The target is an Mth938-like domain-containing protein.

Target sequence: MSSQFIKDYKFGKIKINGQTYSNDVILLRKEVHPNWWRERGHSLSKDDLDIVLEYDPDILIIGTGNSGRMSVPQSLTRELNMEVKSYRTNQAVQKYNELLKKDKKIAGAFHLTC

Starting binder sequence: DILEDLIKKLKKGYTPKEAAEIVREIAKENGFSDQNLIYTLDYLYEENGDEFFRDLKYQLFRQ

In silico complex, binder last:
């Protein structure tokens, strides 16, 4: 829909504000932080989320990849002082767009490939 | 998963050096980034334990 902040997602690509990003991204509400790199690409850790922790959102939406290969350990979610919801990235994008319409301090961390 | 499936198929018919040339061409054609390739190869190596994937990563990104 033309009113969606995240316009499109497909394997390896996410379209936001008329730009297409090929690397993983972090969103702090509507602020795009591209080139999100992790030492262990499929095992998310607290060290990967520094800018999210500094932003201190109410909720973090995590896109675990097109095939859901990125692990979000339960121990990580217990360490974070925010609500954490993870989905495969196509669903995470939809959820993020829905939550943006609400008056909520949200962040998103999106793995775009497997 | 296009990239996973491609790399697994290449393992069956090519050396890592040969596969690297094919992967470079396909990545260029499809706009796959280095991060896309690295994460996919790391995943495949971790899940399968097959040195082909580590050797392919070496051929692509030589250190």
């Amino acid at each position: 829909m033309s009113s969606q902040f995240i316009k499109d997602y497909k394997f390896g690509k996410i379209k936001i504000n008329g730009q297409t990003y090929s690397n993983d991204v972090i969103l702090l509400r509507k602020e795009v932080h591209p080139n999100w790199w992790r030492e262990r690409g499929h095992s998310l850790s607290k060290d990967d989320l520094d800018i999210v922790l500094e932003y201190d959102p109410d909720i973090l939406i995590i896109g675990t990849g097109n095939s859901g290969r990125m692990s979000v350990p339960q121990s990580l979610t217990r360490e974070l002082n925010m609500e954490v919801k993870s989905y495969r990235t196509n669903q995470a994008v939809q959820k993020y767009n829905e939550l943006l319409k609400k008056d909520k301090k949200i962040a998103g961390a999106f793995h775009l490939t497997c | 998963d296009i990239l996973e499936d491609l790399i697994k198929k290449l393992k069956k018919g090519y050396t890592p050096k040969e596969a690297a040339e094919i992967v470079r061409e396909i990545a260029k054609e499809n706009g796959f980034s280095d991060q896309n390739l690295i994460y996919t190869l790391d995943y495949l190596y971790e899940e399968n334990g097959d040195e082909f994937f580590r050797d392919l990563k070496y051929q692509l990104f030589r250190q």

Every structure and outcome we discuss comes from computational predictions judged at the interface, and none is measured.

## Trial 1

We begin with K28E, N36Q and Q59H, in the binder's helices 2, 3 and 4. The starting design, our current lead, has no reliable placement on the target, so we cannot say what the old residues touch. With these substitutions, predicted association seems to deteriorate. The variant is also unplaced, leaving no contacts to explain why.

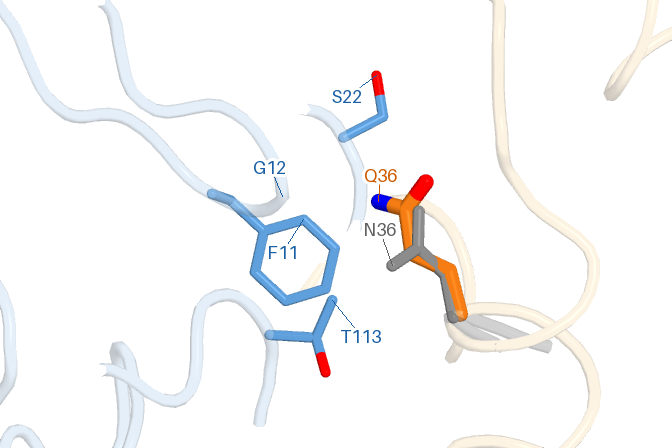
Here is N36Q, with the old side chain gray, the new one orange, and target residues F11, G12, S22 and T113 blue. In every panel, a dashed line is a polar contact in that particular model; only those that persist from model to model count as bonds in the text.

## Trial 2

Next come D1L and G31E in binder loops and Y43D in helix 3, all without known partners. Per the model, they probably impair recognition of the target. Trading an aromatic ring for a short acid is a big chemical change, but with placement still uncertain we cannot single it out.

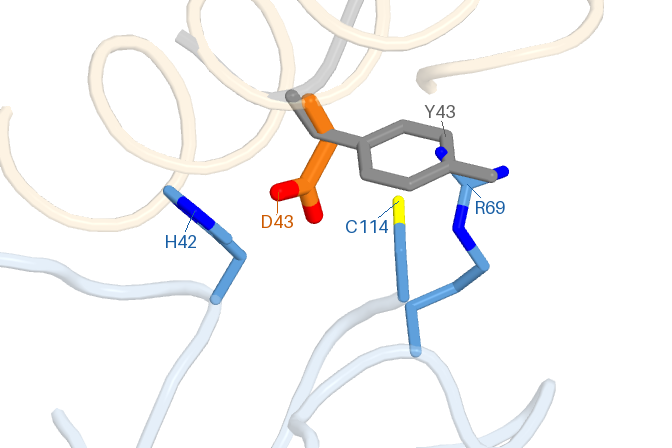
Y43D appears with target residues H42, R69 and C114.

## Trial 3

Now D1N and E4L remove two negative charges near the binder's N-terminus, and N36G removes a side chain from helix 3. Introduced into the current lead, they produce a loss in predicted binding. Glycine can destabilize a helix, though we have no dependable interface to check that against.

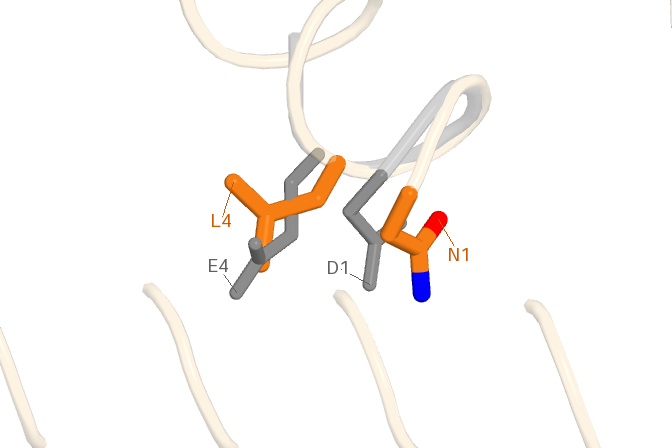
D1N and E4L are shown with the old binder laid onto the new pose, and no target residue near enough to draw.

## Trial 4

F32L and S33A trim the binder's loop before helix 3, while Y39F takes a hydroxyl off that helix. Predicted affinity for this combination is compromised. Neither design settles convincingly on the target, so the cause stays open.

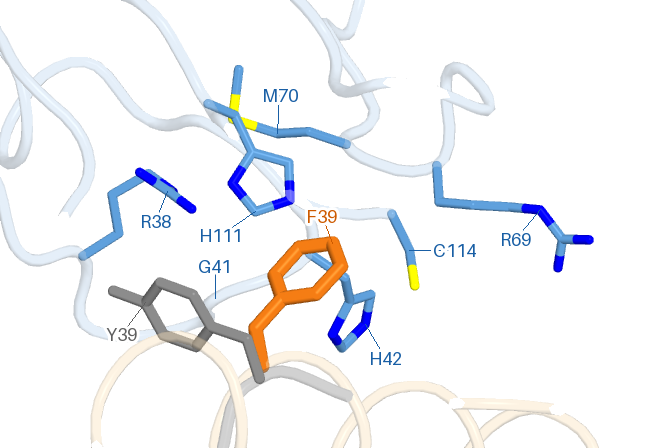
Y39F appears with target residues R38, G41, H42, R69, M70, H111 and C114.

## Trial 5

F32L returns, alongside L3I in the binder's helix 1 and Q35N, which shortens an amide side chain in helix 3. With these three, modelled association seems to weaken. Again there are no trustworthy contacts to interpret, and we keep the starting design.

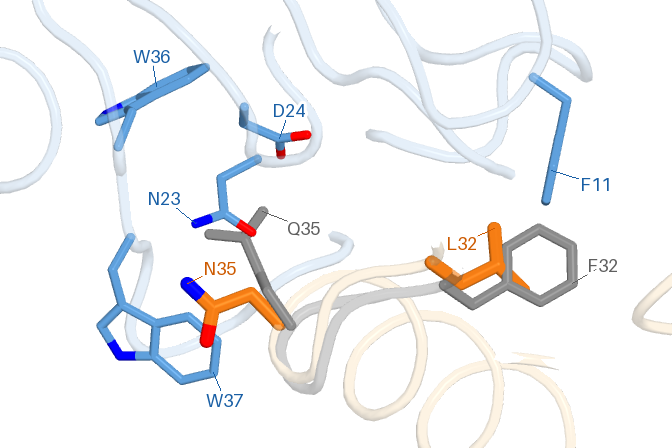
Q35N and F32L appear with target residues F11, N23, D24, W36 and W37.

## Trial 6

Consider I2P, at the start of the binder's helix 1, with Y43F in helix 3. Neither old residue has known contacts. Per the model, this pair probably enhances recognition, and it becomes the current lead.

We now have an interface to read: binder P2 rests on target F11, and binder F43 lies against target H42 and R69. Proline is well tolerated at a helix start and often pairs with aromatic rings, while phenylalanine offers a flat face without a hydroxyl to bury. Either substitution, or both, could be responsible.

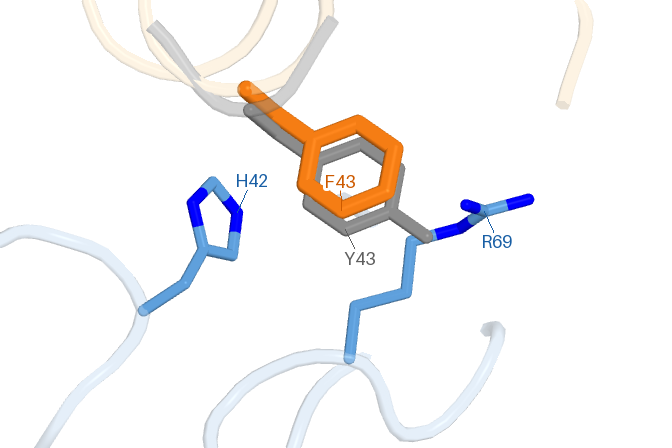
Y43F appears with target residues H42 and R69.

## Trial 7

F32V changes a binder loop residue that touches target F11. N36Q lengthens a helix 3 residue that hydrogen-bonds to the backbone of target S22 and meets T113. Introduced into the current lead, they produce a large loss in computed binding. The binder can no longer be placed reliably. Valine may cover too little of the target's ring, or glutamine may overshoot the hydrogen bond.

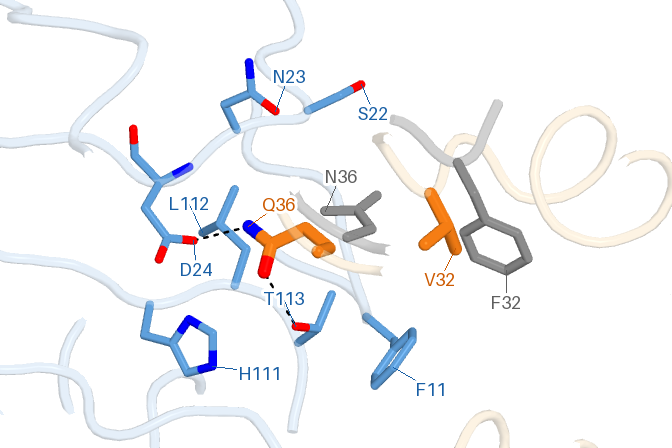
N36Q and F32V appear with target residues F11, S22, N23, D24, H111, L112 and T113.

## Trial 8

F32Y, on its own, adds a hydroxyl to the binder ring lying against target F11. Predicted affinity is improved, and we carry Y32 forward. The tyrosine keeps the same partner, so the contacts do not explain the gain. Perhaps a polar tip suits a partly exposed loop position while the ring preserves the aromatic packing.

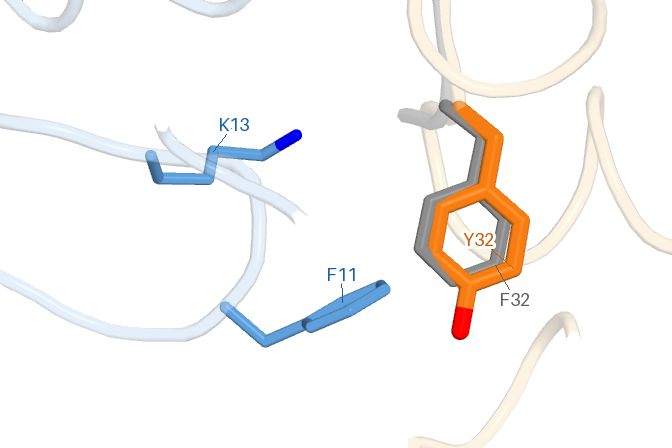
F32Y appears with target residues F11 and K13.

## Trial 9

Take P2W and E4F in helix 1, with Y39D in helix 3. Binder P2 touches target F11, and E4 forms a salt bridge with target R69. Binder Y39 lies against target W37, R38 and G41, and hydrogen-bonds to the R38 backbone. With these substitutions, predicted association seems to deteriorate sharply. No clear binding mode survives. Aspartate could hardly replace tyrosine's broad surface, but the lost charge at position 4 or the bulky tryptophan may also matter.

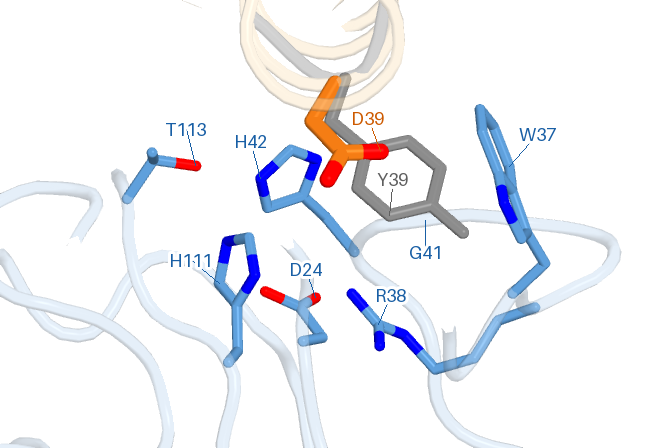
Y39D is shown with the variant laid onto the earlier pose, among target residues D24, W37, R38, G41, H42, H111 and T113.

## Trial 10

V23A in the binder's helix 2 and D42E in helix 3 change residues with no persistent target contact. Per the model, they probably enhance recognition, and both join the current lead. A23 stays off the interface, while the longer E42 just grazes target G41. That is thin evidence for a mechanism, and an effect on the binder's own fold is also possible.

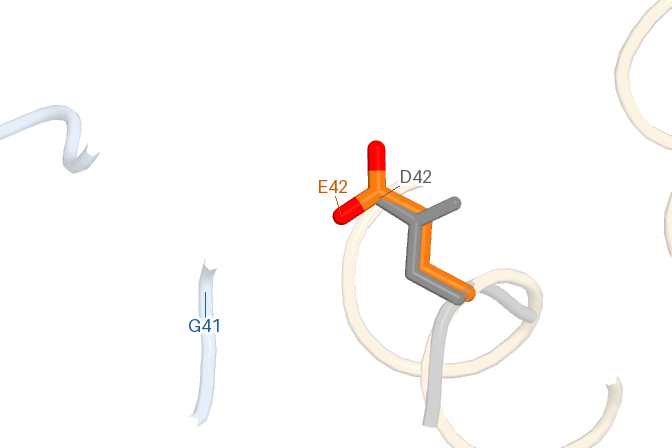
D42E appears with target residue G41.

## Trial 11

E4Q neutralizes the binder's salt-bridge partner for target R69. Y32E replaces the ring against target F11, and I38R replaces the helix 3 residue against target W37. Introduced into the current lead, they produce a large loss in predicted binding. The placement becomes uncertain, plausibly because charged groups now face two aromatic surfaces, although we cannot separate the three effects.

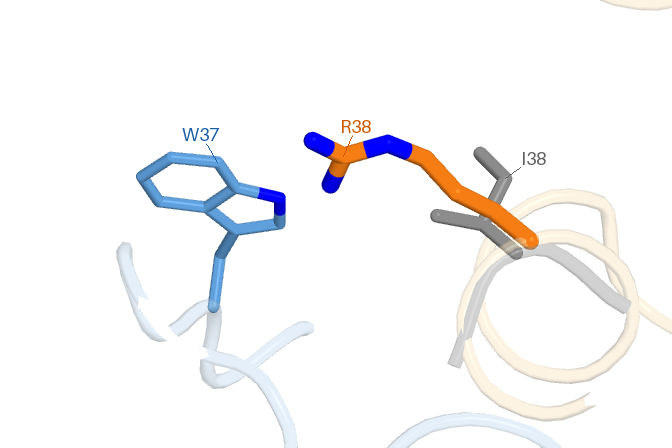
I38R appears with target residue W37.

## Trial 12

Y14K sits in a binder loop, N48Y in helix 3 and F53Y in helix 4. None of the old residues steadily touches the target. Computed affinity is improved, so we keep all three.

The new side chains also stay off the interface, but contacts shift elsewhere. Binder L3 and T40 now meet target C114, while binder D1 leaves target F11 and loses its hydrogen bonds to target N66 and S67. This suggests an indirect adjustment in how the binder sits, with no single substitution to credit.

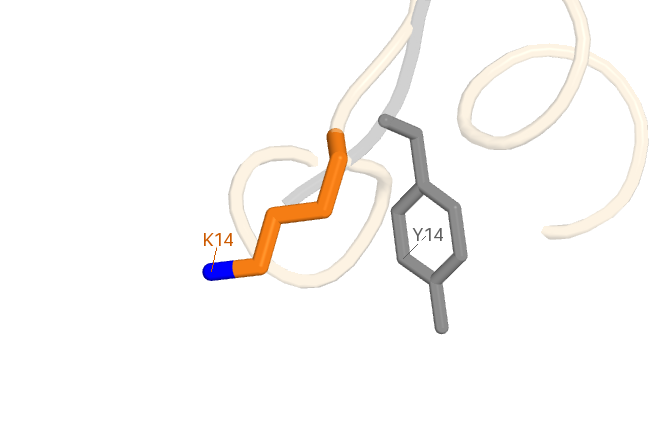
Y14K is shown with no target residue near enough to draw.

## Trial 13

S33H alone replaces a small binder loop residue that hydrogen-bonds to target N23. With it, modelled association seems to deteriorate greatly. Histidine presses against target S22 and N23 without that bond, and the backbone of binder G31 loses its bond to target K13. The larger ring probably displaces the loop, and added packing does not appear to compensate.

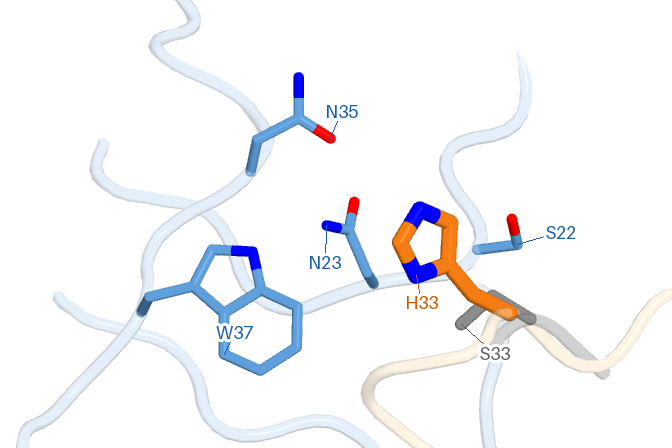
S33H appears with target residues S22, N23, N35 and W37.

## Trial 14

I38L and E47D both lie in the binder's helix 3, where I38 rests on target W37 and E47 brushes target R69. Per the model, they probably impair recognition severely.

Both new residues keep those partners. However, binder Y39 loses target W37, and binder L3 and T40 lose target C114. In exchange, binder D1 touches target F11 and binder E42 hydrogen-bonds to the backbone of target G41. Modest changes in branching or length may be enough to reseat this helix.

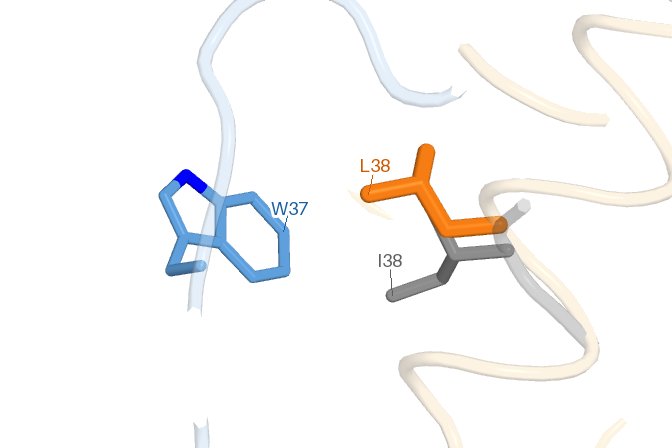
I38L appears with target residue W37.

## Trial 15

P2I restores the original residue where binder proline meets target F11. N30F changes a helix 2 residue whose backbone hydrogen-bonds to target K13. Introduced into the current lead, they produce a large loss in expected binding.

I2 finds no steady partner, F30 only skims target K13, and binder L3 leaves target C114. Binder D1 regains its contacts with target F11, N66 and S67. Losing either the proline packing or the backbone bond could account for the result.

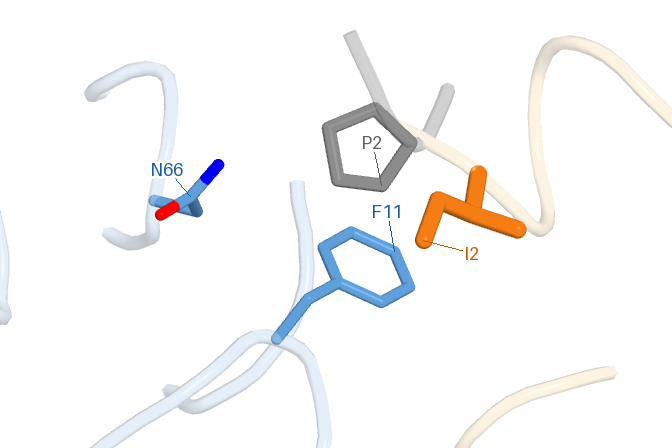
P2I appears with target residues F11 and N66.

## Trial 16

D1M changes the binder's free N-terminus, while Q35Y and F43I change helix 3. Binder Q35 nestles against target N23, D24 and W37, hydrogen-bonding to the backbones of target D24 and W36. Binder F43 covers target H42, R69 and C114. Predicted affinity is heavily compromised. The model finds no convincing placement, perhaps because tyrosine cannot reproduce the amide's bonds, or because isoleucine lacks a flat face.

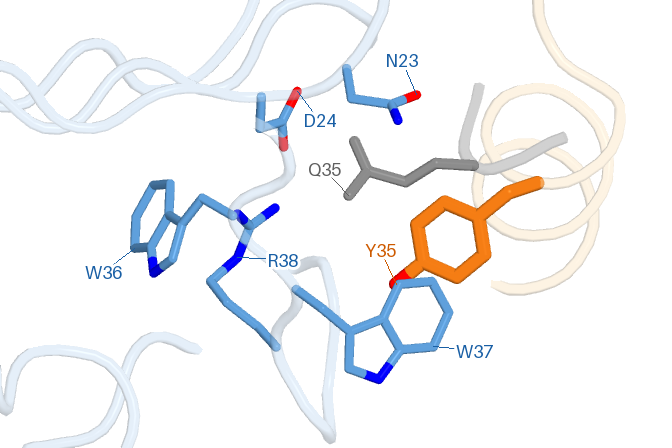
Q35Y is shown with the variant laid onto the earlier pose, among target residues N23, D24, W36, W37 and R38.

## Trial 17

Y32W enlarges the binder ring on target F11, and I38M puts a flexible chain where isoleucine meets target W37. With this pair, computed association seems to deteriorate markedly.

W32 still touches target F11 and adds a hydrogen bond to its backbone, but M38 scarcely reaches target W37. Binder G31 swaps its backbone bond from target K13 to S22, which binder S33 now touches too. Binder N36 gains a bond to the backbone of target G12, and binder Q35 loses its packing against target D24. The new bonds may come at the cost of a shifted loop and looser packing.

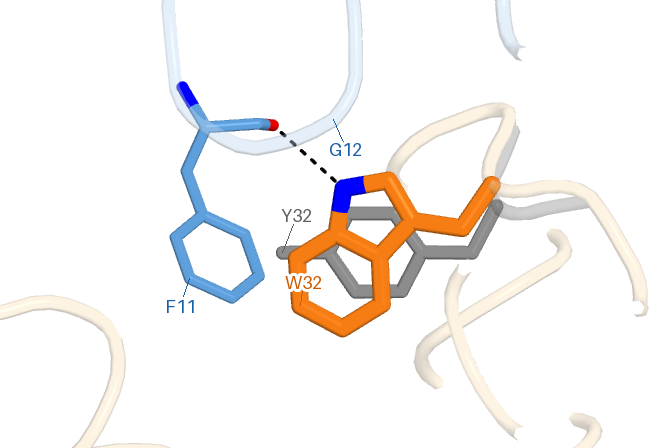
Y32W appears with target residues F11 and G12.

## Trial 18

T40L and E42N sit in the binder's helix 3, where T40 meets target C114 and E42 grazes target G41. Per the model, they probably impair recognition substantially. L40 makes only glancing contact with target C114, and N42 has no steady partner. Leucine may fit poorly where compact threonine sits, though the lost charge could contribute too.

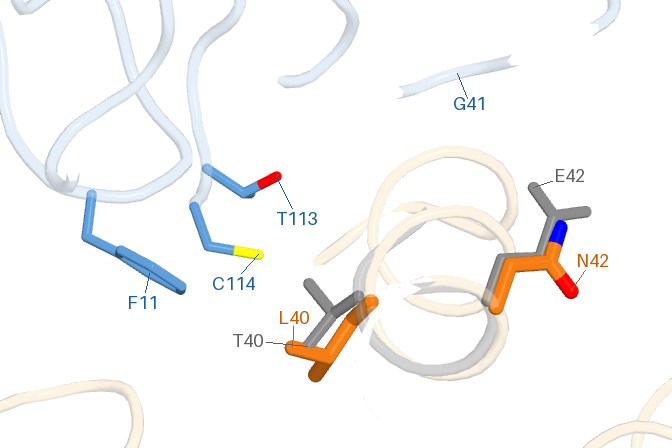
T40L and E42N appear with target residues F11, G41, T113 and C114.

## Trial 19

Q35H replaces the binder amide bonded to the backbones of target D24 and W36, and F43N replaces the ring on target H42, R69 and C114. Introduced into the current lead, they produce a large loss in predicted binding. The binder's position becomes unreliable. Histidine may lack glutamine's reach and geometry, and asparagine offers little nonpolar surface.

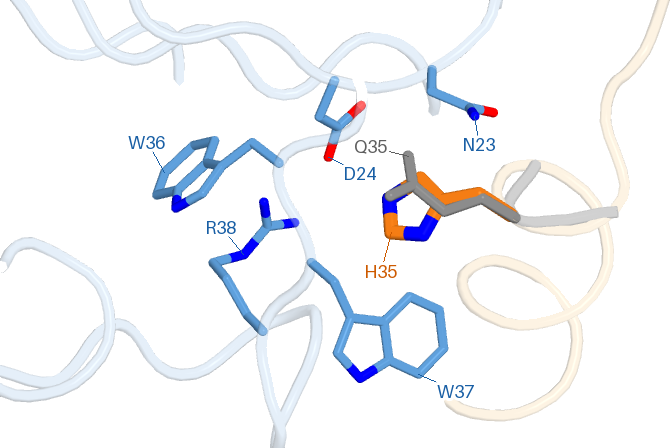
Q35H is shown with the variant laid onto the earlier pose, among target residues N23, D24, W36, W37 and R38.

## What the target wants

The best design comes from trial 12 and is predicted to bind far better than the start, with a confidently modelled interface. It carries I2P, Y14K, V23A, F32Y, D42E, Y43F, N48Y and F53Y.

Final sequence: DPLEDLIKKLKKGKTPKEAAEIAREIAKENGYSDQNLIYTLEFLYEEYGDEFYRDLKYQLFRQ

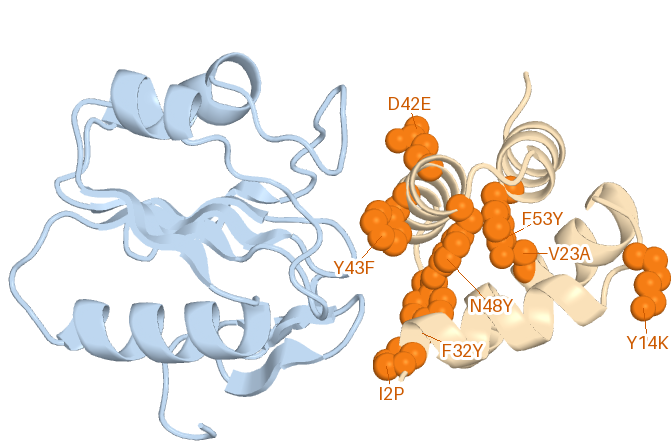
The whole final complex shows the target in pale blue and the binder in pale orange, with side chains that differ from the start as orange spheres.

The predictions favor an interface built around the binder's helix 3. It presents phenylalanine at 43 to target H42, R69 and C114, and tyrosine at 39 to target W37, R38, G41 and H111. Compact, branched side chains fill in, with I38 on target W37 and T40 on target C114. The amides of Q35 and N36 hydrogen-bond to the target's backbone.

In the preceding stretch of the binder, the predictions favor tyrosine at 32 against target F11 and a small serine at 33 bonded to target N23. These are the only preferences isolated by single substitutions. The backbones of binder N30 and G31 hold target K13, while in helix 1, nonpolar P2 and L3 cover target F11 and C114.

They disfavor histidine at binder position 33 and, on the weaker evidence of combined substitutions, losing the rings at 32, 39 or 43, enlarging 32 to tryptophan, replacing the amides at 35 and 36, or reshaping 38 and 40. In these models, a close fit that preserves the existing hydrogen bonds counts for more than added bulk.